The target is an aspartate/homoserine dehydrogenase NAD-binding domain-containing protein from Gammaproteobacteria. The site comprises two helical stretches and their adjoining loops, where hydrophobic side chains lie beside several acidic ones.

The target sequence is: MADDTVNGDIRVALVGLGEIGELFAEMLLEQTQVKNAPVKIVAVADRHLDSPIALGFAQNNIPVFEDALDLVDLGDKVDIIFNLTENPSVDVSMNLRLMKNKNRHTVIVPVMVAKLLQVFFAD

The binder is a 124-residue nanobody, which starts as: QVQLVESGGGLVQTGDSLRLSCAASGRIFSRLTLGWFRQAPGKERELVAAIRVSLGLPYYADFAKGRFTISRDNAKNMLYLRMSSLKPEDTAVYYCAAYEDVDAGLGPEDFDYWGQGTQVTVSS

Co-folded model of the target and the binder:
């Protein structure tokens, strides 16, 4: 059996493509496209499906969902889901769905951790 | 206030390539959504391609996909449209357009700033 953890890529999904989400996505794309970091964006969720950011992701083979729970329903194909909204009920909803799905792999990261990471990459 | 100035239009033959340029000034380039629109005589203005500068992930109208390439140069505050395999139906005035709002769409009504346009004519 092949061990997918040997591939090295961390599969990330993003919730929210507003101001915080745009800055975080920009940071991740620079890490993957310029610095060849073993991280990839595999899906995003946002309420504005017709925005240029959402449409750009969709045309570049990164599916965009309207509902953050659709990201959780991708199962263990997603390693980390970043909540880039400032709505903590989104964290709660996604964690409840993980428990319902019995998913012990995927990690939900609240927005304050994403903001902290941005401080370190601002250099 | 954003100013947009297009260049690179002209008369070409079917099958040729052409590169349009748009110089942007007046606001922070990295915070813009930029797009190319075109308007043929007697027709409505239609989106060709767009890009949110920060992310660099282009979006293309169906007729442009595979033939046209949008790109930007952040250092020079430039937007480009490389058009290849040109056809007579690509004859139009091409406009550069911009807006700043991260949540707006890609209709002409979403764009706040417009260039003067540059004519592209494709002959048989």
């Amino acid at each position: 059996m092949a061990d997918d953890t040997v591939n090295g890529d961390i599969r990330v999904a993003l919730v929210g493509l507003g101001e915080i989400g745009e800055l975080f996505a920009e940071m991740l794309l620079e890490q993957t496209q310029v610095k060849n970091a073993p991280v990839k964006i595999v899906a995003v969720a946002d309420r504005h499906l017709d925005s240029p950011i959402a449409l750009g992701f969709a045309q570049n083979n990164i599916p965009v969902f309207e509902d953050a729970l659709d990201l959780v329903d991708l199962g263990d194909k997603v390693d980390i889901i970043f909540n880039l909204t400032e709505n903590p009920s989104v964290d709660v909803s996604m964690n409840l769905r993980l428990m319902k799905n019995k998913n012990r792999h995927t990690v939900i990261v609240p927005v304050m951790v994403a903001k902290l990471l941005q401080v370190f990459f601002a250099d | 206030q954003v100013q947009l100035v297009e260049s690179g239009g002209g008369l070409v033959q079917t099958g040729d390539s052409l590169r349009l340029s748009c110089a942007a000034s007046g606001r922070i380039f990295s915070r813009l959504t930029l797009g190319w629109f075109r308007q043929a005589p007697g027709k409505e203005r239609e989106l060709v391609a767009a890009i949110r500068v920060s992310l660099g992930l282009p979006y293309y109208a169906d007729f442009a996909k595979g033939r046209f390439t949008i790109s930007r140069d952040n250092a020079k505050n430039m937007l480009y449209l490389r058009m290849s395999s040109l056809k007579p139906e690509d004859t139009a005035v091409y406009y550069c357009a911009a807006y700043e709002d991260v949540d707006a769409g890609l209709g002409p009504e979403d764009f706040d700033y417009w260039g003067q346009g540059t004519q592209v004519t494709v002959s048989s």

Residues are numbered sequentially along each chain, without an antibody numbering scheme. All structures and binding effects here are computed and await experimental confirmation.

Initially, binder Leu55 and Leu57 in CDR2 cover a patch around target Leu29 and Phe57, while binder Arg52 and Ser54 engage target Glu22. Binder Thr33, Tyr99 and Leu106 gather around target Pro52. Each round makes substitutions in the baseline, the best binder so far.

Should the round 1 substitutions, Ala104Ser and Gly105Pro, be adopted, the target is predicted to be held more tightly. In CDR3, serine only grazes the target, as alanine does, but proline rests against target Asp50, which glycine hardly reaches. Binder Val102 also gains contact with target Ile53. Proline may stiffen the loop in a useful shape, although its effect is not isolated. Both substitutions enter the baseline.

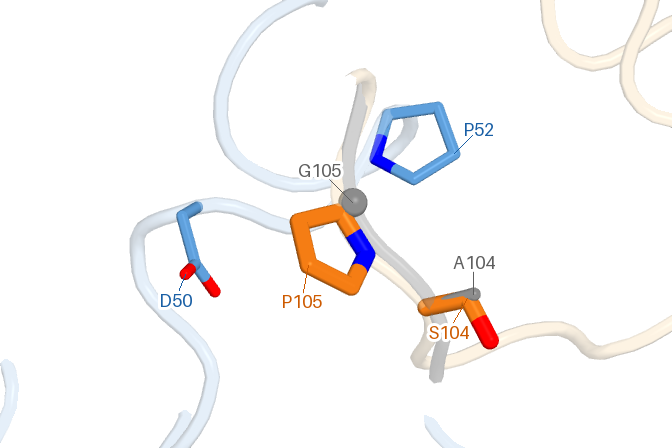
Ala104Ser and Gly105Pro, with old side chains in gray, new ones in orange, and target Asp50 and Pro52 in blue. These views use one predicted model apiece and draw its polar contacts as dashes; a bond that most other predictions lack is treated as absent in the text.

In round 2, Leu55Thr and Leu106Arg render the binder far less potent in predicted binding. Binder Leu55 normally lies against target Ala25, Glu26, Leu29, Ile53 and Phe57, and binder Leu106 against target Pro52 and Leu55. The variant cannot be placed reliably, plausibly because a small polar residue and a charged one suit these largely nonpolar surfaces poorly.

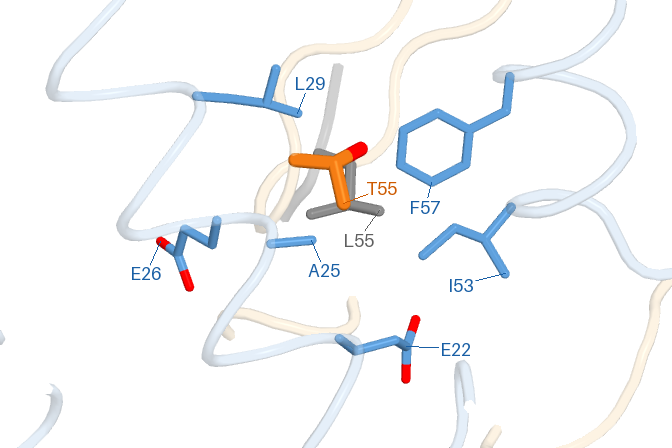
Leu55Thr among target Glu22, Ala25, Glu26, Leu29, Ile53 and Phe57.

Round 3 examines Arg31Asp with Asp103Tyr, and the prediction is greatly reduced binding. The CDR3 tyrosine keeps contact with target His48, adds Leu17, and hydrogen-bonds to Asp46 and the Gly18 backbone. In CDR1, however, aspartate forfeits the arginine's salt bridge to target Glu22. Reversing a charge beside an acidic helix may outweigh the added contacts.

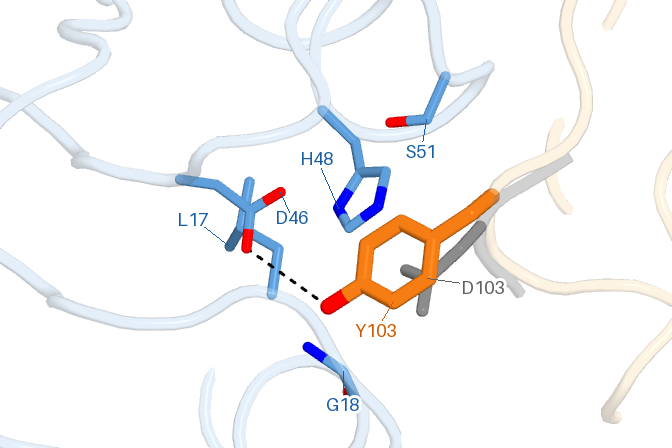
Asp103Tyr beside target Leu17, Gly18, Asp46 and His48.

Due to Leu55Phe and Asp103Glu in round 4, the modelled interaction is severely undermined. Phenylalanine retains the leucine's partners and adds target Glu22, while glutamate hydrogen-bonds to target His48. Despite other gains, binder Ser54 loses its packing against target Glu22, and binder Pro58 its backbone hydrogen bond to target Asn60. The bulkier ring may displace CDR2.

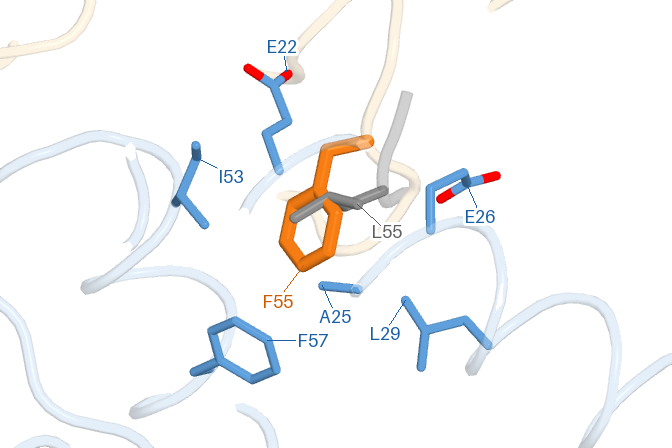
Leu55Phe with target Glu22, Leu29, Ile53 and Phe57.

Upon Arg52Asn and Tyr99Arg in round 5, the complex is expected to form much less readily. No dependable binding geometry emerges. Asparagine cannot reproduce the salt bridge from binder Arg52 to target Glu22, and arginine puts a charge where tyrosine meets target Pro52, so either could be responsible.

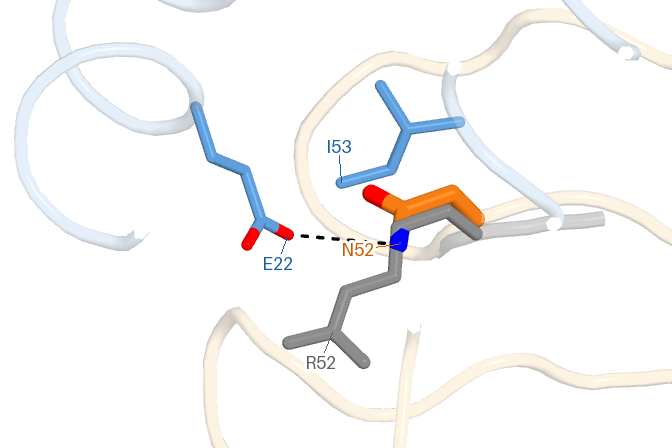
Arg52Asn near target Glu22 and Ile53.

Compared with the baseline, Val102Asp and Pro105His in round 6 produce looser predicted binding. Valine sits against target Gly18, Glu22 and Ile53, whereas aspartate only skims the surface, perhaps repelled by Glu22. Histidine similarly gives up proline's close fit to target Asp50, and binder Asp103 leaves target His48, suggesting that CDR3 lifts away.

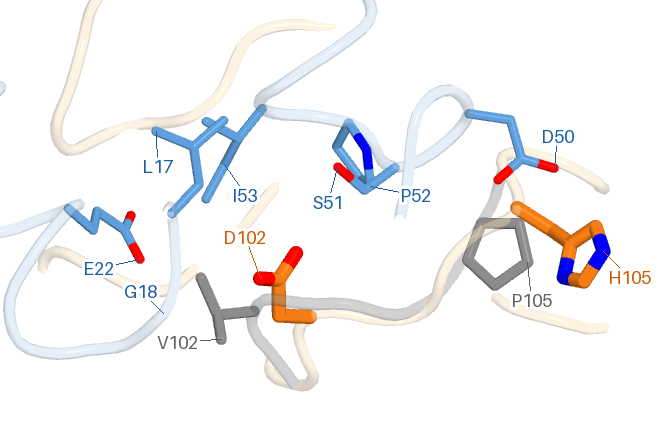
Val102Asp and Pro105His with target Gly18, Glu22, Asp50 and Ile53.

Should Ser54Thr and Leu106Val be adopted in round 7, the target is predicted to be held far more weakly. Threonine still touches target Glu22 but lacks serine's hydrogen bond to it. The shorter valine keeps target Pro52 but no longer reaches target Leu55. Binder Leu55 also loses target Leu29, so even conservative changes appear able to shift this interface.

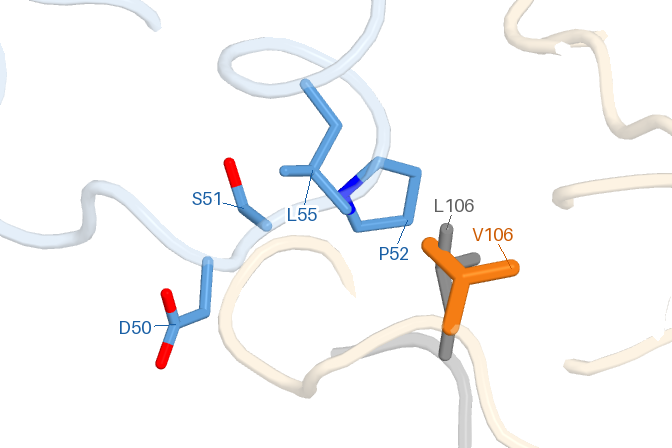
Leu106Val beside target Asp50, Ser51, Pro52 and Leu55.

In round 8, Thr33Pro and Tyr99Leu render the nanobody a much weaker binder by computation. Both original residues, from CDR1 and CDR3 respectively, lean on target Pro52. Proline might distort the binder's backbone, but without a trustworthy model of the complex this remains conjecture.

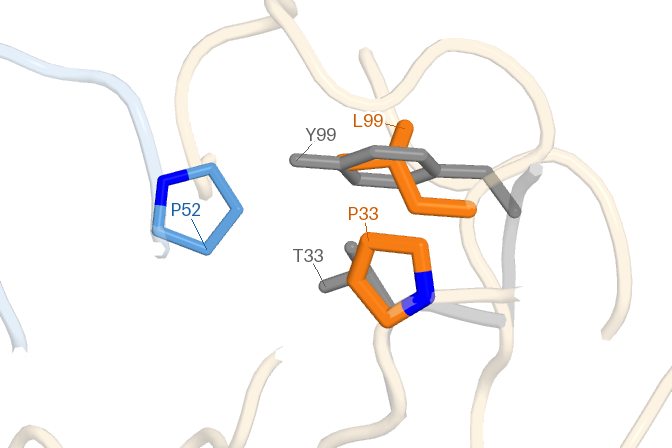
Thr33Pro and Tyr99Leu near target Pro52, superimposed on the baseline pose.

Round 9 tests Tyr59Asn with Leu106Ile, and the prediction is sharply reduced binding. In the baseline, binder Tyr59 covers target Leu55 and Gln59, and binder Leu106 meets the same target leucine. The variant's placement is uncertain, but losing the ring and altering the branching could leave that leucine poorly covered.

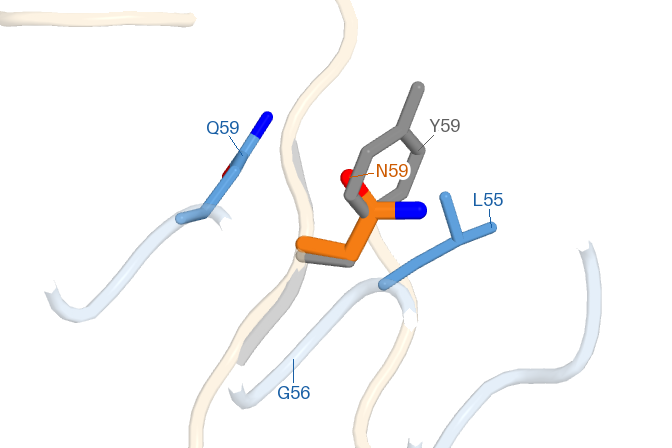
Tyr59Asn near target Leu55, Gly56 and Gln59, superimposed on the baseline pose.

Due to Ser54Gly and Pro58Asn in round 10, the computed interaction is greatly weakened, and no clear bound arrangement is found. Glycine removes the serine side chain that engages target Glu22, and asparagine relaxes a backbone that hydrogen-bonds to target Asn60. Together they may leave CDR2 too flexible.

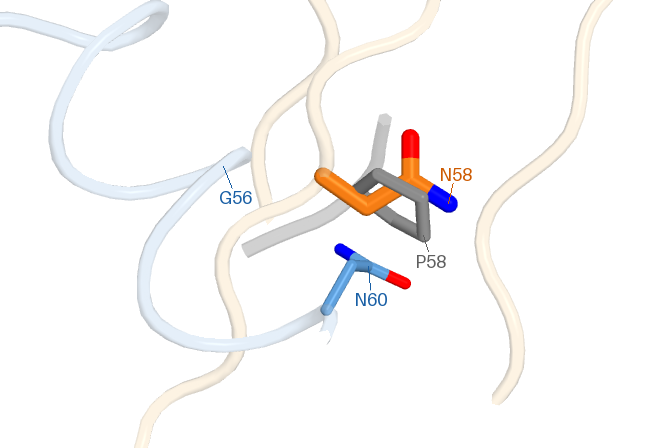
Pro58Asn near target Gly56 and Asn60, superimposed on the baseline pose.

Upon Ser54Gly and Pro105Leu in round 11, the complex is predicted to form far less readily. Leucine preserves the contact with target Asp50, but glycine loses the hydrogen bond to target Glu22 and merely brushes Glu26. Binder Thr33 and Tyr99 also part from target Pro52. The missing hydroxyl, a less constrained CDR3, or both could account for this.

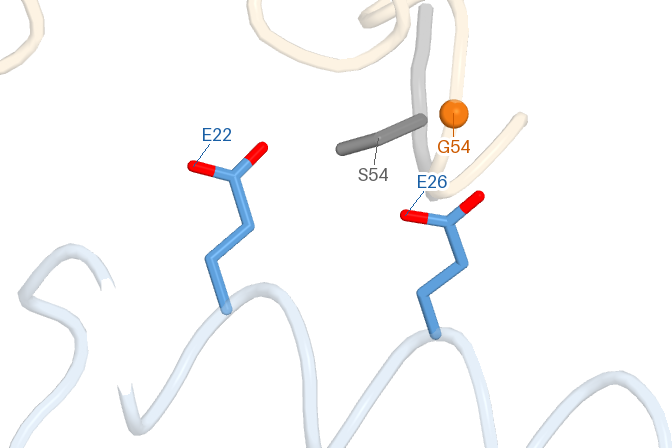
Ser54Gly with target Glu22 and Glu26.

Relative to the baseline, Leu55Met and Asp103Ile in round 12 produce much looser modelled binding. Isoleucine removes a negative charge near target Asp46, which might seem helpful, while the longer methionine may fit the patch around target Leu29 less neatly than leucine. The structure is too uncertain to test either idea.

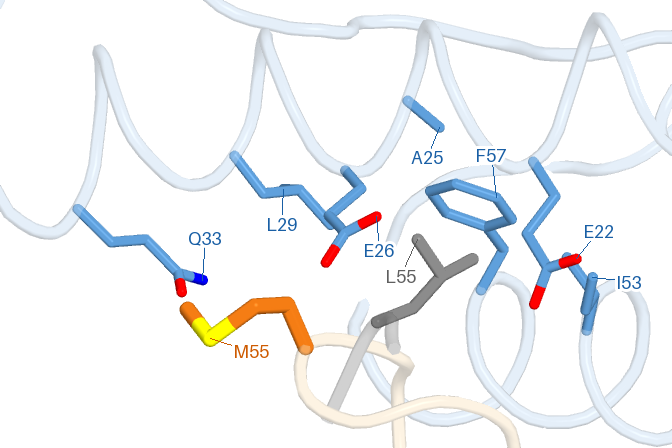
Leu55Met near target Ala25, Leu29, Ile53 and Phe57, superimposed on the baseline pose.

Should Leu55Gln and Pro58Gly be adopted in round 13, the target is expected to be held much more weakly. The variant has no reliable orientation. Glutamine presumably brings an unwelcome polar amide to the hydrophobic patch, and glycine may loosen the backbone facing target Asn60.

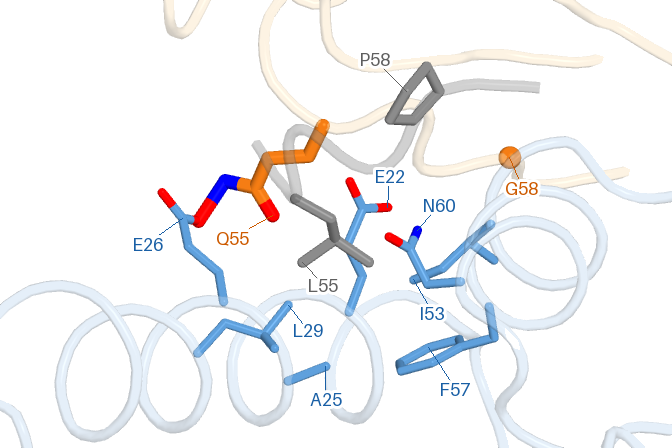
Leu55Gln and Pro58Gly with target Leu29, Ile53, Phe57 and Asn60.

In round 14, Ile28Thr and Leu34Met render the binder more potent in predicted binding. Neither CDR1 position touches the target consistently, before or after, and binder Tyr99 slips back from target Pro52. The contacts therefore do not explain the gain, though an indirect effect on loop shape is possible. Both substitutions join the baseline.

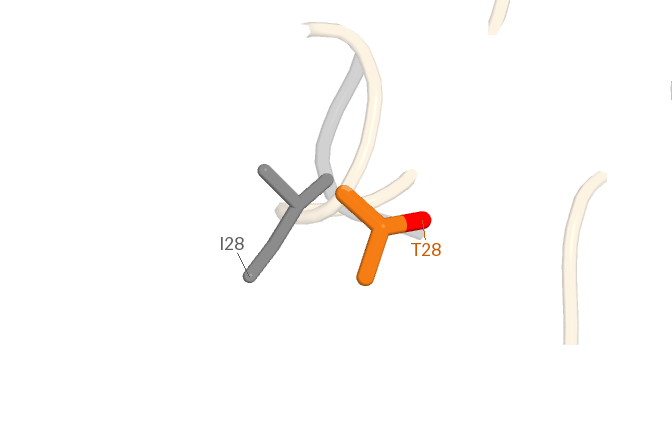
Ile28Thr, with no target residue near enough to be drawn.

Round 15 examines Leu57Ile with Asp103Leu, and the prediction is essentially unchanged binding. Isoleucine keeps the CDR2 contacts with target Leu29, Gly56, Phe57 and Asn60. Binder Leu103 meets target Gly18 and His48 and removes the like charge near Asp46, but binder Arg31 loses its salt bridge to target Glu26. These effects may cancel, and the baseline is retained.

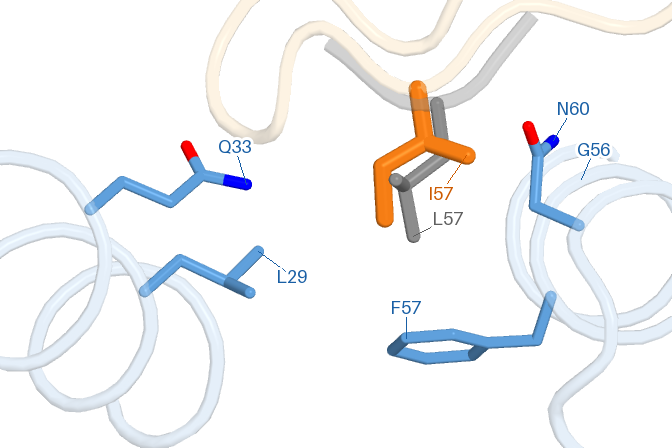
Leu57Ile among target Leu29, Gly56, Phe57 and Asn60.

Due to Tyr99Trp and Leu106Met in round 16, the predicted interaction is strongly undermined. Methionine still meets target Pro52 and Leu55, while tryptophan lacks even tyrosine's glancing contact with Pro52. Binder Val102 loses target Gly18 and Glu22, suggesting that the new side chains reposition CDR3.

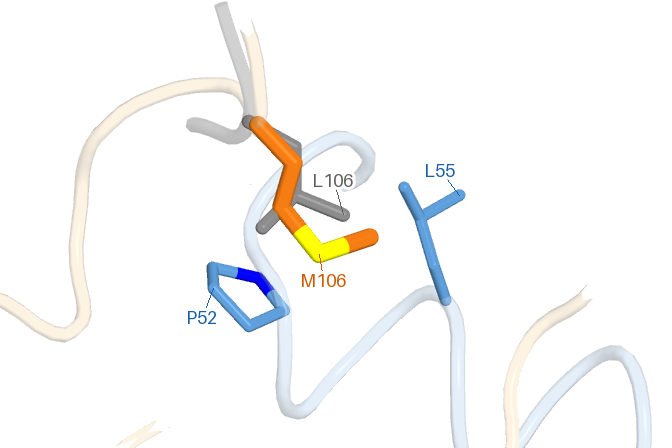
Leu106Met beside target Pro52 and Leu55.

The best design overall is that of round 14, carrying Ile28Thr, Leu34Met, Ala104Ser and Gly105Pro. It is predicted to bind far better than the starting nanobody, and its interface is modelled with confidence.

Its sequence is: QVQLVESGGGLVQTGDSLRLSCAASGRTFSRLTMGWFRQAPGKERELVAAIRVSLGLPYYADFAKGRFTISRDNAKNMLYLRMSSLKPEDTAVYYCAAYEDVDSPLGPEDFDYWGQGTQVTVSS

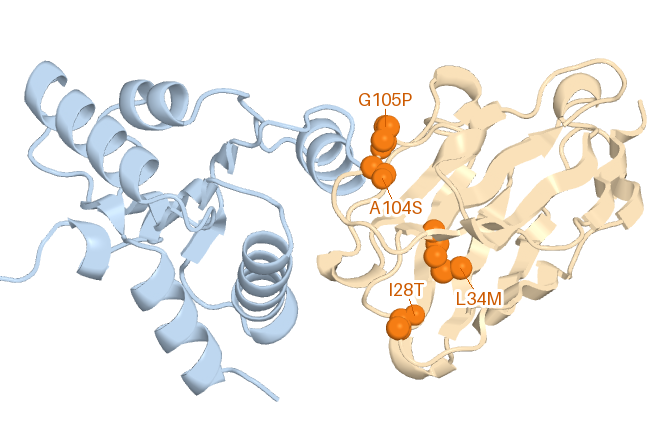
The final complex, with the target in pale blue, the binder in pale orange and the substituted side chains as orange spheres.

Taken together, the predictions favor a binder that covers the target's hydrophobic helical surface with closely fitting side chains: leucine at 55 and 106, leucine or isoleucine at 57, tyrosine at 59 and valine at 102. They favor Arg31, Arg52 and Ser54 as charged and hydrogen-bonding partners for target Glu22, with Arg31 also reaching target Glu26. The backbones of binder Pro58 and Tyr60 hold target Asn60 and Gln59. The binder pairs Ser104 with Pro105 and Thr28 with Met34 are also preferred, while position 103 appears to accept leucine as well as aspartate.

Because every substitution is tested in a pair, individual preferences remain inferences. With that caveat, the predictions argue against acidic residues at binder positions 31 and 102, against replacing Ser54 or the interface prolines, and against changing the size, branching or polarity of binder Leu55 and Leu106.